A proline sits in a loop of a DUF5625 domain-containing protein from Thermaceae, with a serine on one side and a glycine on the other. This protein is our target, and the binder is an antibody Fv that reaches across that loop. Every structure and outcome here is computed by a model rather than measured.

The target: MRTLLILAVLLGGLYLYAENFGLAIGAPPFIPVYYWKYTGTATKQLRVSGIADSVKIMLSGGLSEGSVTIELRQGGQLVSTPKTYTGTFKDQLQYRVSPGLYDIVFRIERAKGSVRYDWVSTKFDPY

The starting antibody: VH: EVQLQQSGTVLARPGASVKMSCKASGYTFTDYNMHWVKQRPGQGLEWIGTIVPENGHASYNQKFKGKAKLTAVTSASTAYMEVSSLTNEDSAVYYCTRLSYYKKIYVSYWGQGTSVTVSS VL: DVLMTQTPLSLPVSLGDQASISCRSSQSLLDDDGNNYLEWYLQKPGQSPKLLIYKASNRASGVPDRFSGSGSGTDFTLKISRVEAEDLGVYYCFQYYDYLTFGGGTKLEIK

Computed backbone of the complex, before any changes:
Amino acid sequence: MRTLLILAVLLGGLYLYAENFGLAIGAPPFIPVYYWKYTGTATKQLRVSGIADSVKIMLSGGLSEGSVTIELRQGGQLVSTPKTYTGTFKDQLQYRVSPGLYDIVFRIERAKGSVRYDWVSTKFDPY
Amino acid sequence: EVQLQQSGTVLARPGASVKMSCKASGYTFTDYNMHWVKQRPGQGLEWIGTIVPENGHASYNQKFKGKAKLTAVTSASTAYMEVSSLTNEDSAVYYCTRLSYYKKIYVSYWGQGTSVTVSS
Amino acid sequence: DVLMTQTPLSLPVSLGDQASISCRSSQSLLDDDGNNYLEWYLQKPGQSPKLLIYKASNRASGVPDRFSGSGSGTDFTLKISRVEAEDLGVYYCFQYYDYLTFGGGTKLEIK
């Protein structure tokens, strides 16, 4: 009885918070991100090793509303054309890069749904 | 077969600039990054920087920022390095190298080196 | 920056001897994929460096089996079981985990 009451209060509080402020919960790349009316920006730093020459960004999911936009930046400057996703999607972005430190920026606009994200620096192998 | 053919020996004066070339053959030039390495006489190897031929972006060892400039001309399958404000410390052999993974086999291709001598 | 410390600086040997070269990095070169981002190169006099060992322990194509690499993380070793005249030159360890750094080199030479 007490355990069920505590759970109900926590869920009710969570719902009210999400309705008023938006919510994003997840742990990419391990757990999908779940969005409820969320607007915000997340940044993931990626180190490209000396002989890696590509950054891959993989995403899949579904949004009943809103969007996610992917940007790759170095030192605050765009190094990619931003790409925006709505609805249901499964995609892989690949960018040719030099060694260094990069920021993957996930720009979220009033999103509702879930998205699985993954990213890696890789060697390009055309064969 | 993959080949990296570098330009010939350079004798230069202090304060001048030198631009050397690395012509690639045997592979699609824009598919792989090109690295540049310095070796002073009797000394070890030192990474200078890396150029991405596909888009012209370059990263540099902090020590060489402002000293070296990397470029590529994709139509000629040629990478270039310009070393400016030459001093005796710039006297070295300079290598271009493709340190890339190829067909799931690690392989390293090096140019023959360009010798630069700076003398007053 | 990753610093690579190579010892010894010079290694005089007799032909047929075993040789051992050490390389230490200032940070771990072991990536999340379970591989060490360390290579060994040999540069013979008047030549470009040639790849001997990749991923710390794997021989490159055409490299004799008397060469072996071992170690993980920050400490790495190259061994030559029986030194031949063609093995003489300068050996470099090389990391590509964070940018690119060569060790200072070890000159393998005849006593």
């Amino acid at each position: 009885m007490r355990t069920l009451l505590i759970l109900a209060v926590l869920l009710g509080g969570l719902y009210l918070y999400a309705e008023n402020f938006g919510l994003a919960i997840g742990a990419p790349p391990f757990i999908p991100v779940y969005y409820w009316k969320y607007t915000g920006t997340a940044t993931k730093q990626l180190r490209v090793s000396g002989i890696a020459d590509s950054v891959k960004i993989m995403l899949s999911g579904g949004l009943s509303e809103g969007s996610v936009t992917i940007e790759l930046r170095q030192g605050g400057q765009l190094v990619s054309t931003p790409k925006t996703y709505t609805g249901t999607f499964k995609d892989q972005l690949q960018y040719r890069v030099s060694p260094g430190l990069y920021d993957i920026v996930f720009r979220i606009e009033r999103a509702k749904g879930s998205v699985r994200y993954d990213w890696v620096s890789t060697k390009f192998d055309p064969y | 077969e993959v080949q990296l053919q570098q330009s010939g020996t350079v004798l230069a004066r202090p304060g001048a600039s030198v631009k050397m070339s690395c012509k690639a053959s045997g592979y699609t030039f824009t598919d792989y990054n090109m690295h540049w390495v310095k070796q002073r006489p009797g000394q070890g190897l030192e990474w200078i920087g890396t150029i991405v031929p596909e888009n012209g972006h370059a990263s540099y060892n902090q020590k060489f920022k402002g000293k070296a400039k990397l470029t590529a001309v994709t139509s000629a399958s040629t990478a270039y390095m310009e070393v400016s404000s030459l001093t005796n410390e710039d006297s070295a052999v300079y290598y271009c190298t493709r340190l890339s993974y190829y067909k799931k086999i690690y392989v390293s291709y090096w140019g023959q080196g360009t010798s630069v001598t700076v003398s007053s | 920056d990753v610093l690579m410390t190579q010892t010894p600086l010079s290694l005089p040997v007799s032909l047929g001897d075993q040789a051992s070269i050490s390389c230490r990095s200032s940070q771990s070169l072991l990536d999340d994929d379970g591989n060490n981002y360390l290579e060994w190169y040999l540069q013979k006099p008047g030549q470009s460096p040639k790849l001997l060992i990749y991923k710390a322990s794997n021989r490159a194509s055409g490299v004799p089996d008397r060469f072996s690499g071992s170690g993980s993380g920050t400490d790495f070793t190259l061994k030559i079981s029986r030194v031949e005249a063609e093995d003489l030159g300068v050996y470099y360890c090389f990391q590509y985990y964070d940018y690119l750094t060569f060790g200072g080199g070890t000159k393998l030479e005849i006593k």

Antibody residues are marked HC for heavy chain or LC for light chain, and unmarked residues belong to the target. Numbering runs sequentially along each chain. At the start, the first two HC loops follow the target from R96 to that proline, P99, and the third LC loop meets it from the side of R47, G50 and I51. Each trial is compared with the template, the best design up to that point.

What does D to Y at HC position 31 do? It is predicted to stabilize the complex, and this design becomes the template. The aspartate, in the first HC loop, lies against P126 and hydrogen bonds to R96 through its backbone. Tyrosine keeps both contacts and also reaches F124 and Y127. A broad aromatic face probably suits this cluster of rings better than a short, charged side chain does.

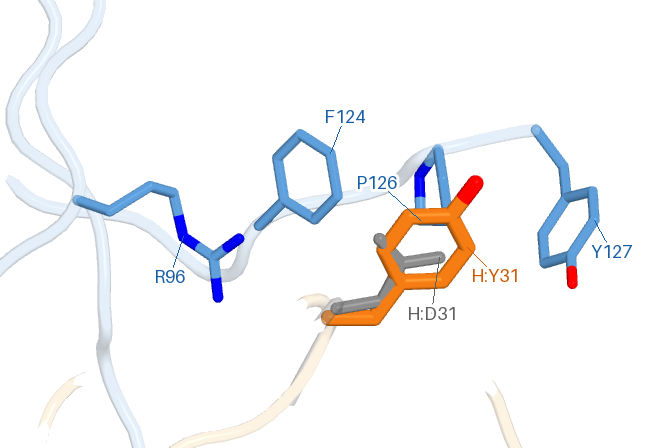
D to Y at HC position 31 beside R96, F124, P126 and Y127, with the old side chain in gray, the new one in orange and target residues in blue. Dashes in these pictures mark polar contacts in a single prediction; a bond that most other predictions lack is treated as absent in the text.

How does the HC respond to H to G at position 57, L to I at position 99 and V to T at position 107 together? The design ranks better, and all three substitutions enter the template. Glycine gives up the histidine's hydrogen bonds to Q74, S98 and the target's Y102. HC I99 brushes I51, where leucine had no lasting contact, and position 107 stays clear of the target. Elsewhere, HC Y102 gains a hydrogen bond to D125 and the HC Y31 backbone gains one to K123, while HC Y101 leaves K123. The loops may be settling differently, but no single substitution can take the credit.

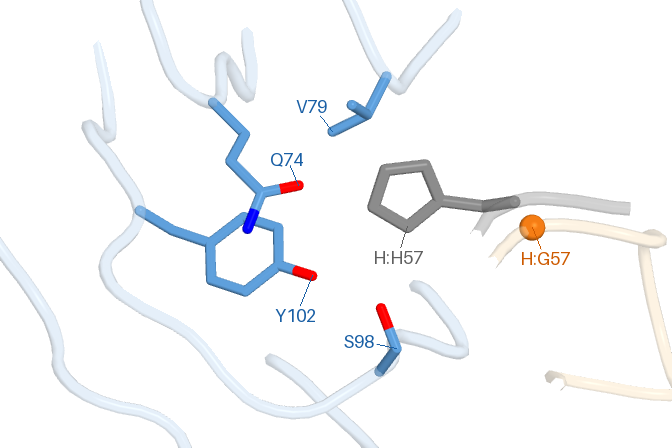
H to G at HC position 57, with target residues Q74, V79, S98 and Y102.

What about Y to L at LC position 97? Predicted binding is essentially unchanged, so the template stays. Tyrosine, in the third LC loop, only skims R47 and S49. Leucine rests more fully against R47, but LC L100 loses its contact with G50, and the two effects may cancel.

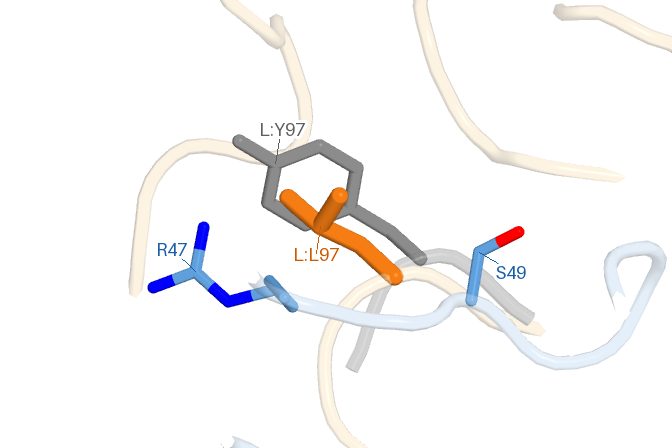
Y to L at LC position 97, with R47 and S49.

And Y to N at LC position 97? Predicted binding is weaker, and tyrosine remains. Asparagine makes the same glancing contacts, yet HC Y31 and HC Y32 both lose hold of K123. Since leucine is tolerated, this position may prefer a larger, less polar side chain, though the local contacts do not explain the difference.

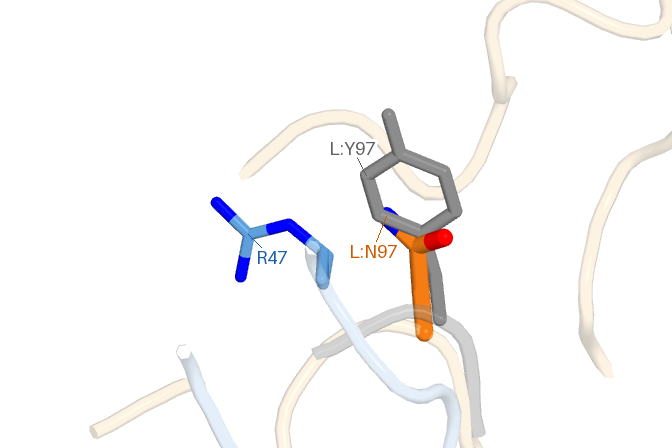
Y to N at LC position 97, with R47.

What comes of D to H at LC position 98? The design ranks about the same and does not replace the template. Aspartate forms a salt bridge with R47, whereas histidine only grazes it. The backbone of LC Y97 picks up a hydrogen bond to R47, which may compensate. In the model, at least, this charge pair is replaceable.

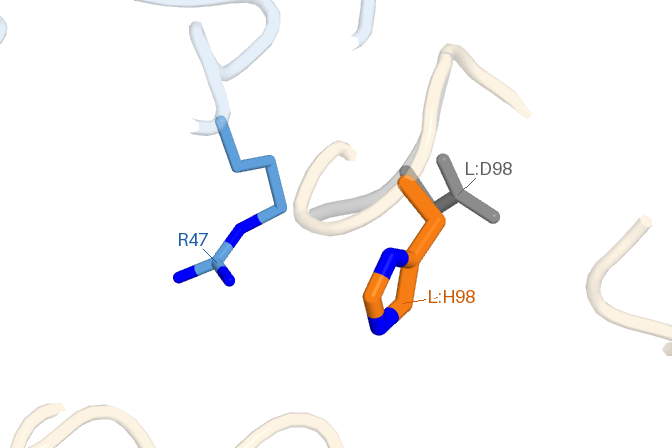
D to H at LC position 98, with R47.

How does Y to H at LC position 99 fare? It is predicted to destabilize the complex and is dropped. Tyrosine lies against P99 and G100, while histidine hardly reaches them. Aromatic rings pair well with proline, and glycine leaves the backbone open to close approach, so the smaller, more polar ring probably covers this loop less well.

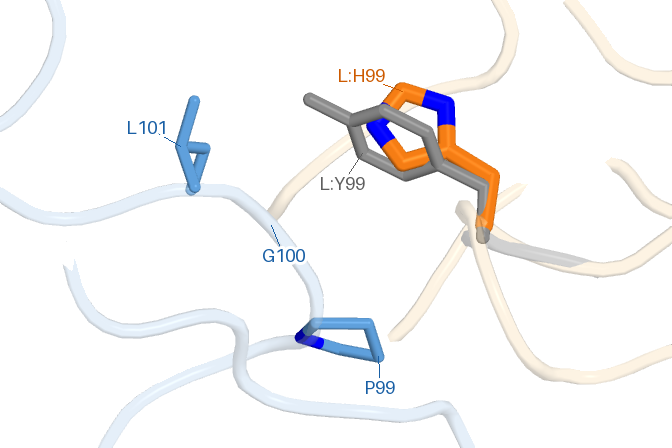
Y to H at LC position 99, with P99, G100 and L101.

Next door, what happens with L to Q at LC position 100? The design ranks far worse, and leucine is kept. In the template it touches both G50 and P99, bridging two target loops. With glutamine, the model cannot place the antibody reliably, so there are no new contacts to interpret. A plausible reading is that this spot needs a nonpolar side chain of the right shape.

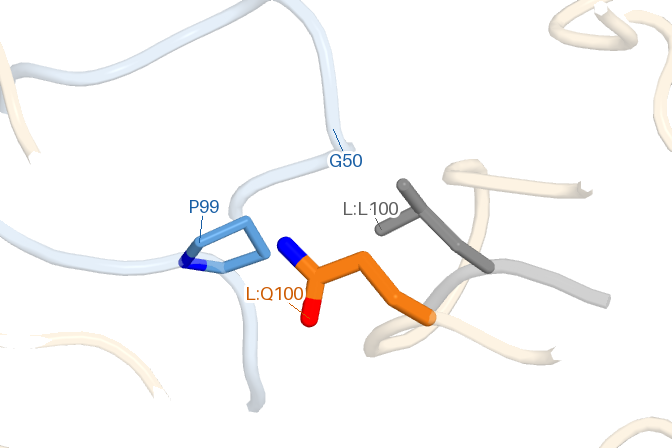
L to Q at LC position 100, with G50 and P99.

What is the effect of Y to L at HC position 102? Predicted binding weakens, leaving the template as it is. This tyrosine in the third HC loop rests against K123 and D125 and hydrogen bonds to D125. Leucine has no group to make that bond and keeps only a faint contact with K123. HC Y101 moves onto K123 as HC Y31 and HC Y32 let go, which apparently does not make up the loss. A ring with a polar tip seems better suited to these charged residues.

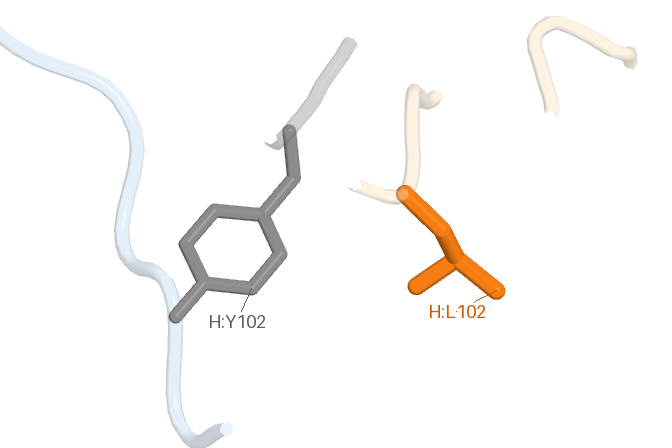
Y to L at HC position 102, with the old binder laid onto the new pose and no target residue close enough to be drawn.

Where does I to F at HC position 99 lead? It ranks worse and is set aside. Isoleucine lightly touches I51, and the larger phenylalanine adds only a passing contact with G50. Again HC Y101 gains K123 while HC Y31 and HC Y32 lose it. The ring may disturb the arrangement of the HC loops without adding useful packing.

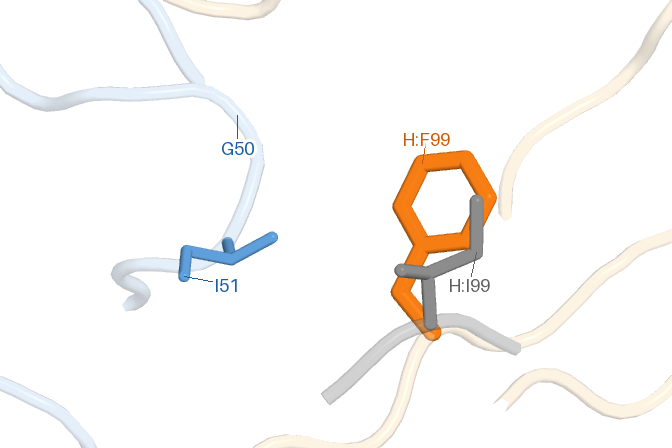
I to F at HC position 99, with G50 and I51.

What follows from N to D at HC position 55? The complex is predicted to be less stable, so asparagine stays. Its amide, in the second HC loop, hydrogen bonds to the backbone of R96. Aspartate is left just brushing R96, and the HC S59 backbone loses its bond to S98. An acid near an arginine can look attractive, but the partner here is the backbone, which probably needs a hydrogen bond donor that aspartate lacks.

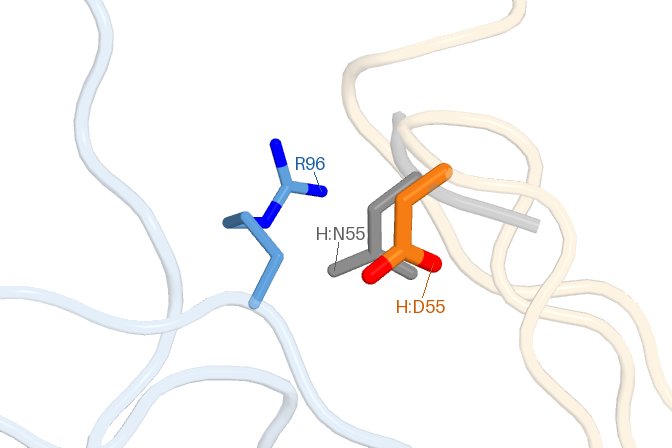
N to D at HC position 55, with R96.

What if Y to E at HC position 31, V to T at HC position 52 and Y to S at LC position 99 are combined? Predicted binding is much weaker, and none is kept. Glutamate leans on R96 and abandons K123, F124 and P126. Threonine gains a hydrogen bond to the S98 backbone but gives up valine's packing against V97 and S98. Serine loses P99 and G100 altogether. HC T30 also loses its bond to R96, and HC Y102 leaves D125. Lost nonpolar contact is a likely cause, though the blame cannot be divided among the substitutions.

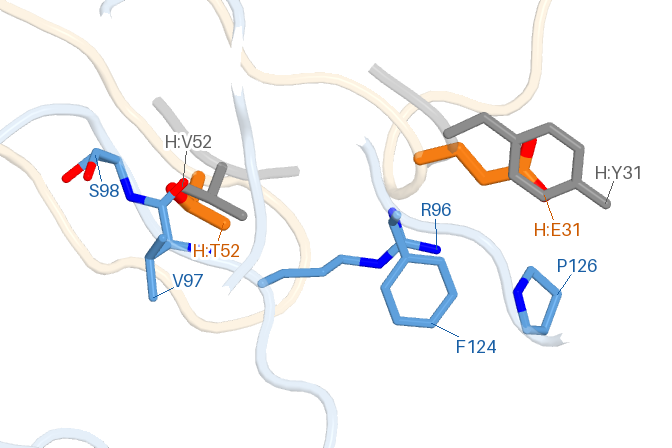
Y to E at HC position 31 and V to T at HC position 52, with R96, V97, S98, F124 and P126.

How about T to A at HC position 50, S to V at HC position 59 and L to Y at LC position 100? This combination ranks far worse and is discarded. All three original residues touch P99, and the serine also hydrogen bonds to S98 and the P99 backbone. The model finds no dependable arrangement for the new complex. Reshaping the surroundings of the proline may be the problem, but no one substitution can be singled out.

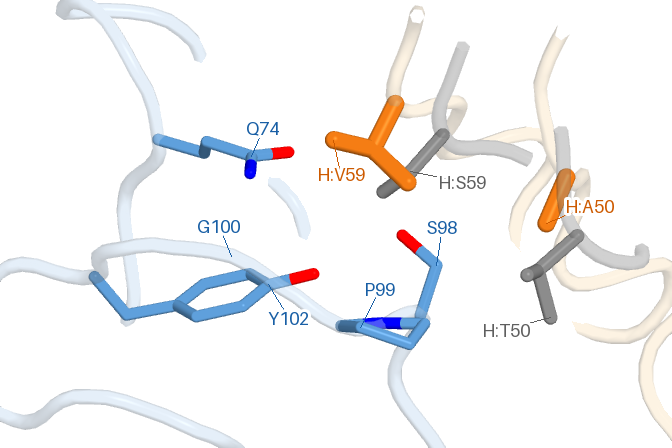
S to V at HC position 59 and T to A at HC position 50, with target residues Q74, S98, P99, G100 and Y102.

What happens with Y to H at HC position 31, Y to L at HC position 32 and Y to F at LC position 99? Together they are predicted to destabilize the complex sharply, and the template stands. Histidine still lies against F124 and P126 and reaches Y127, but the backbone bond to K123 is gone. Leucine trades tyrosine's packing against K123 for faint contacts with D53, R96 and K123. Phenylalanine keeps P99 and G100, while HC Y102 loses D125. The visible losses center on K123 and D125, although their individual causes are not isolated.

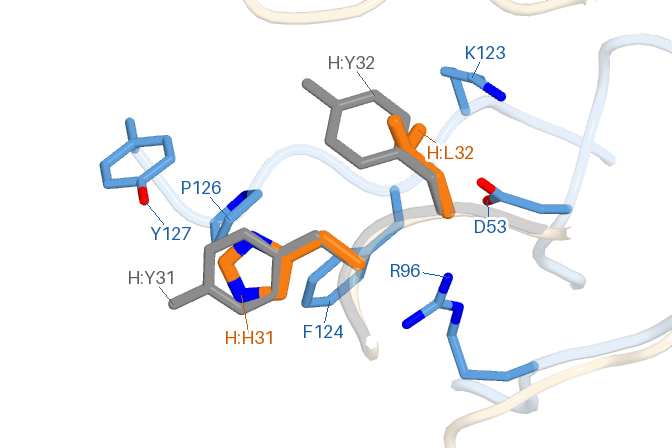
Y to H at HC position 31 and Y to L at HC position 32, with D53, R96, K123, F124, P126 and Y127.

What does S to Y at HC position 59 do alone? Predicted binding is far weaker, and serine is retained. Tyrosine lies against S98 and P99 but makes none of serine's hydrogen bonds to them. HC Y31 loses R96 and F124, and HC N33 loses its bond to the V97 backbone, despite LC D32 gaining a salt bridge with K44 and LC Y96 reaching S49. The bulky ring probably shifts the antibody out of register.

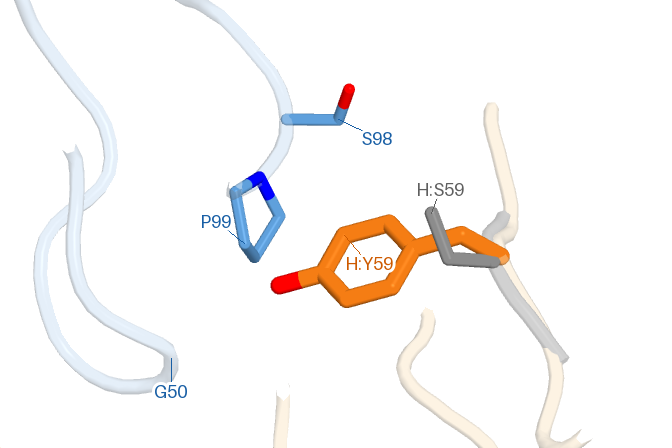
S to Y at HC position 59, with G50, S98 and P99 and the old binder laid onto the new pose.

How does Y to H at HC position 106 turn out? It ranks better and becomes the template. Both rings, in the third HC loop, make only slight contact with I51, so the direct contacts do not explain the gain. HC S100 now rests against K123, which hints at an indirect effect on the loop's shape.

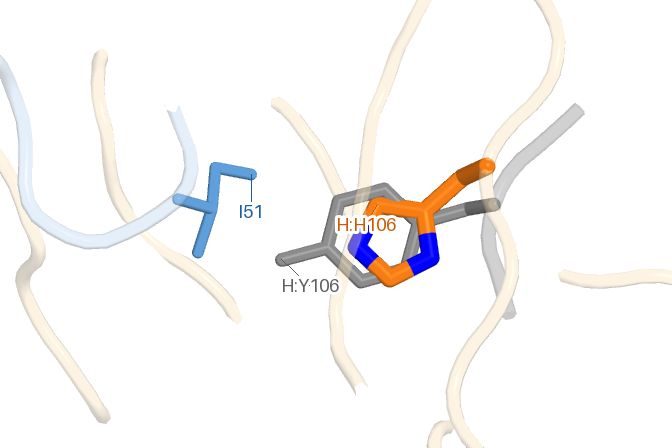
Y to H at HC position 106, with I51.

What does S to Y at HC position 59 do on this updated template? Once more it ranks far worse and is not adopted. Tyrosine again replaces serine's hydrogen bonds with packing alone. HC N33 switches from the V97 backbone to R96, HC Y31 loses F124, and HC T50 loses P99. The repeated result suggests that this position needs a small side chain able to hydrogen bond at close range.

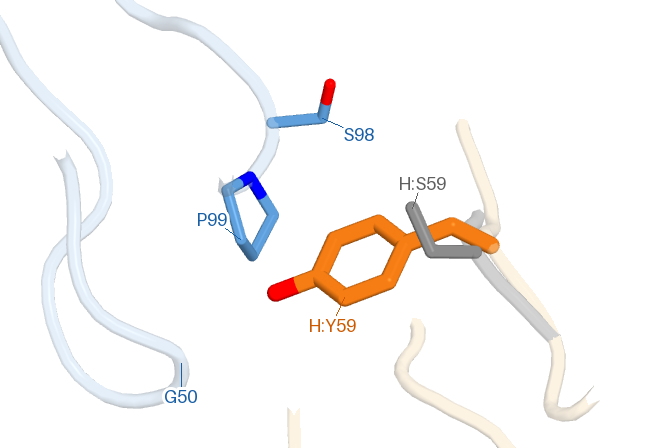
S to Y at HC position 59 on the updated template, with G50, S98 and P99 and the old binder laid onto the new pose.

The best design overall is the template carrying Y to H at HC position 106, along with the earlier HC substitutions that give Y31, G57, I99 and T107. Its LC is unchanged. It ranks far better than the start, and the model is confident in its interface.

Its sequence: VH: EVQLQQSGTVLARPGASVKMSCKASGYTFTYYNMHWVKQRPGQGLEWIGTIVPENGGASYNQKFKGKAKLTAVTSASTAYMEVSSLTNEDSAVYYCTRISYYKKIHTSYWGQGTSVTVSS VL: DVLMTQTPLSLPVSLGDQASISCRSSQSLLDDDGNNYLEWYLQKPGQSPKLLIYKASNRASGVPDRFSGSGSGTDFTLKISRVEAEDLGVYYCFQYYDYLTFGGGTKLEIK

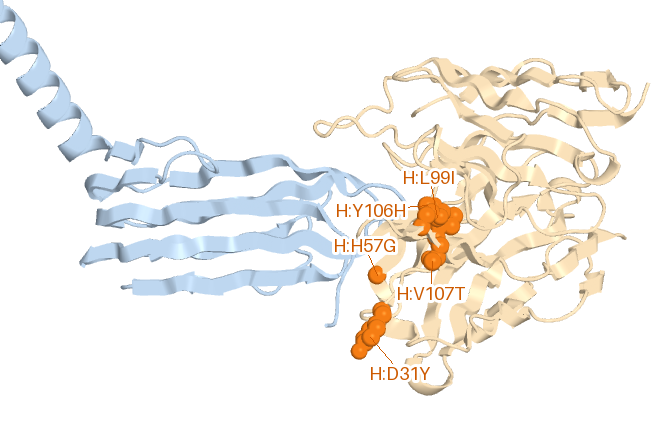
The whole final complex, with the target in pale blue, the binder in pale orange and side chains that differ from the start as orange spheres.

So what does this target want? The predictions favor a close fit around P99, with tyrosine at LC 99, leucine at LC 100 and a small hydrogen-bonding serine at HC 59. Along R96 to S98, they favor keeping the backbone bonded, by an amide at HC 55 in particular, with HC T30 and HC N33 bonding alongside and HC V52 supplying packing. From K123 to P126, they favor tyrosine at HC 31 against the rings and tyrosine at HC 102 to meet K123 and D125. Near I51, they prefer isoleucine to phenylalanine at HC 99 and histidine to tyrosine at HC 106.

The edge near R47 looks more forgiving, accepting leucine at LC 97 or histidine at LC 98, though not asparagine at LC 97. The changes to avoid, by these predictions, are bulk at HC 59, an acid at HC 55, more polar replacements at LC 99 or LC 100, and loss of the tyrosine that reaches D125.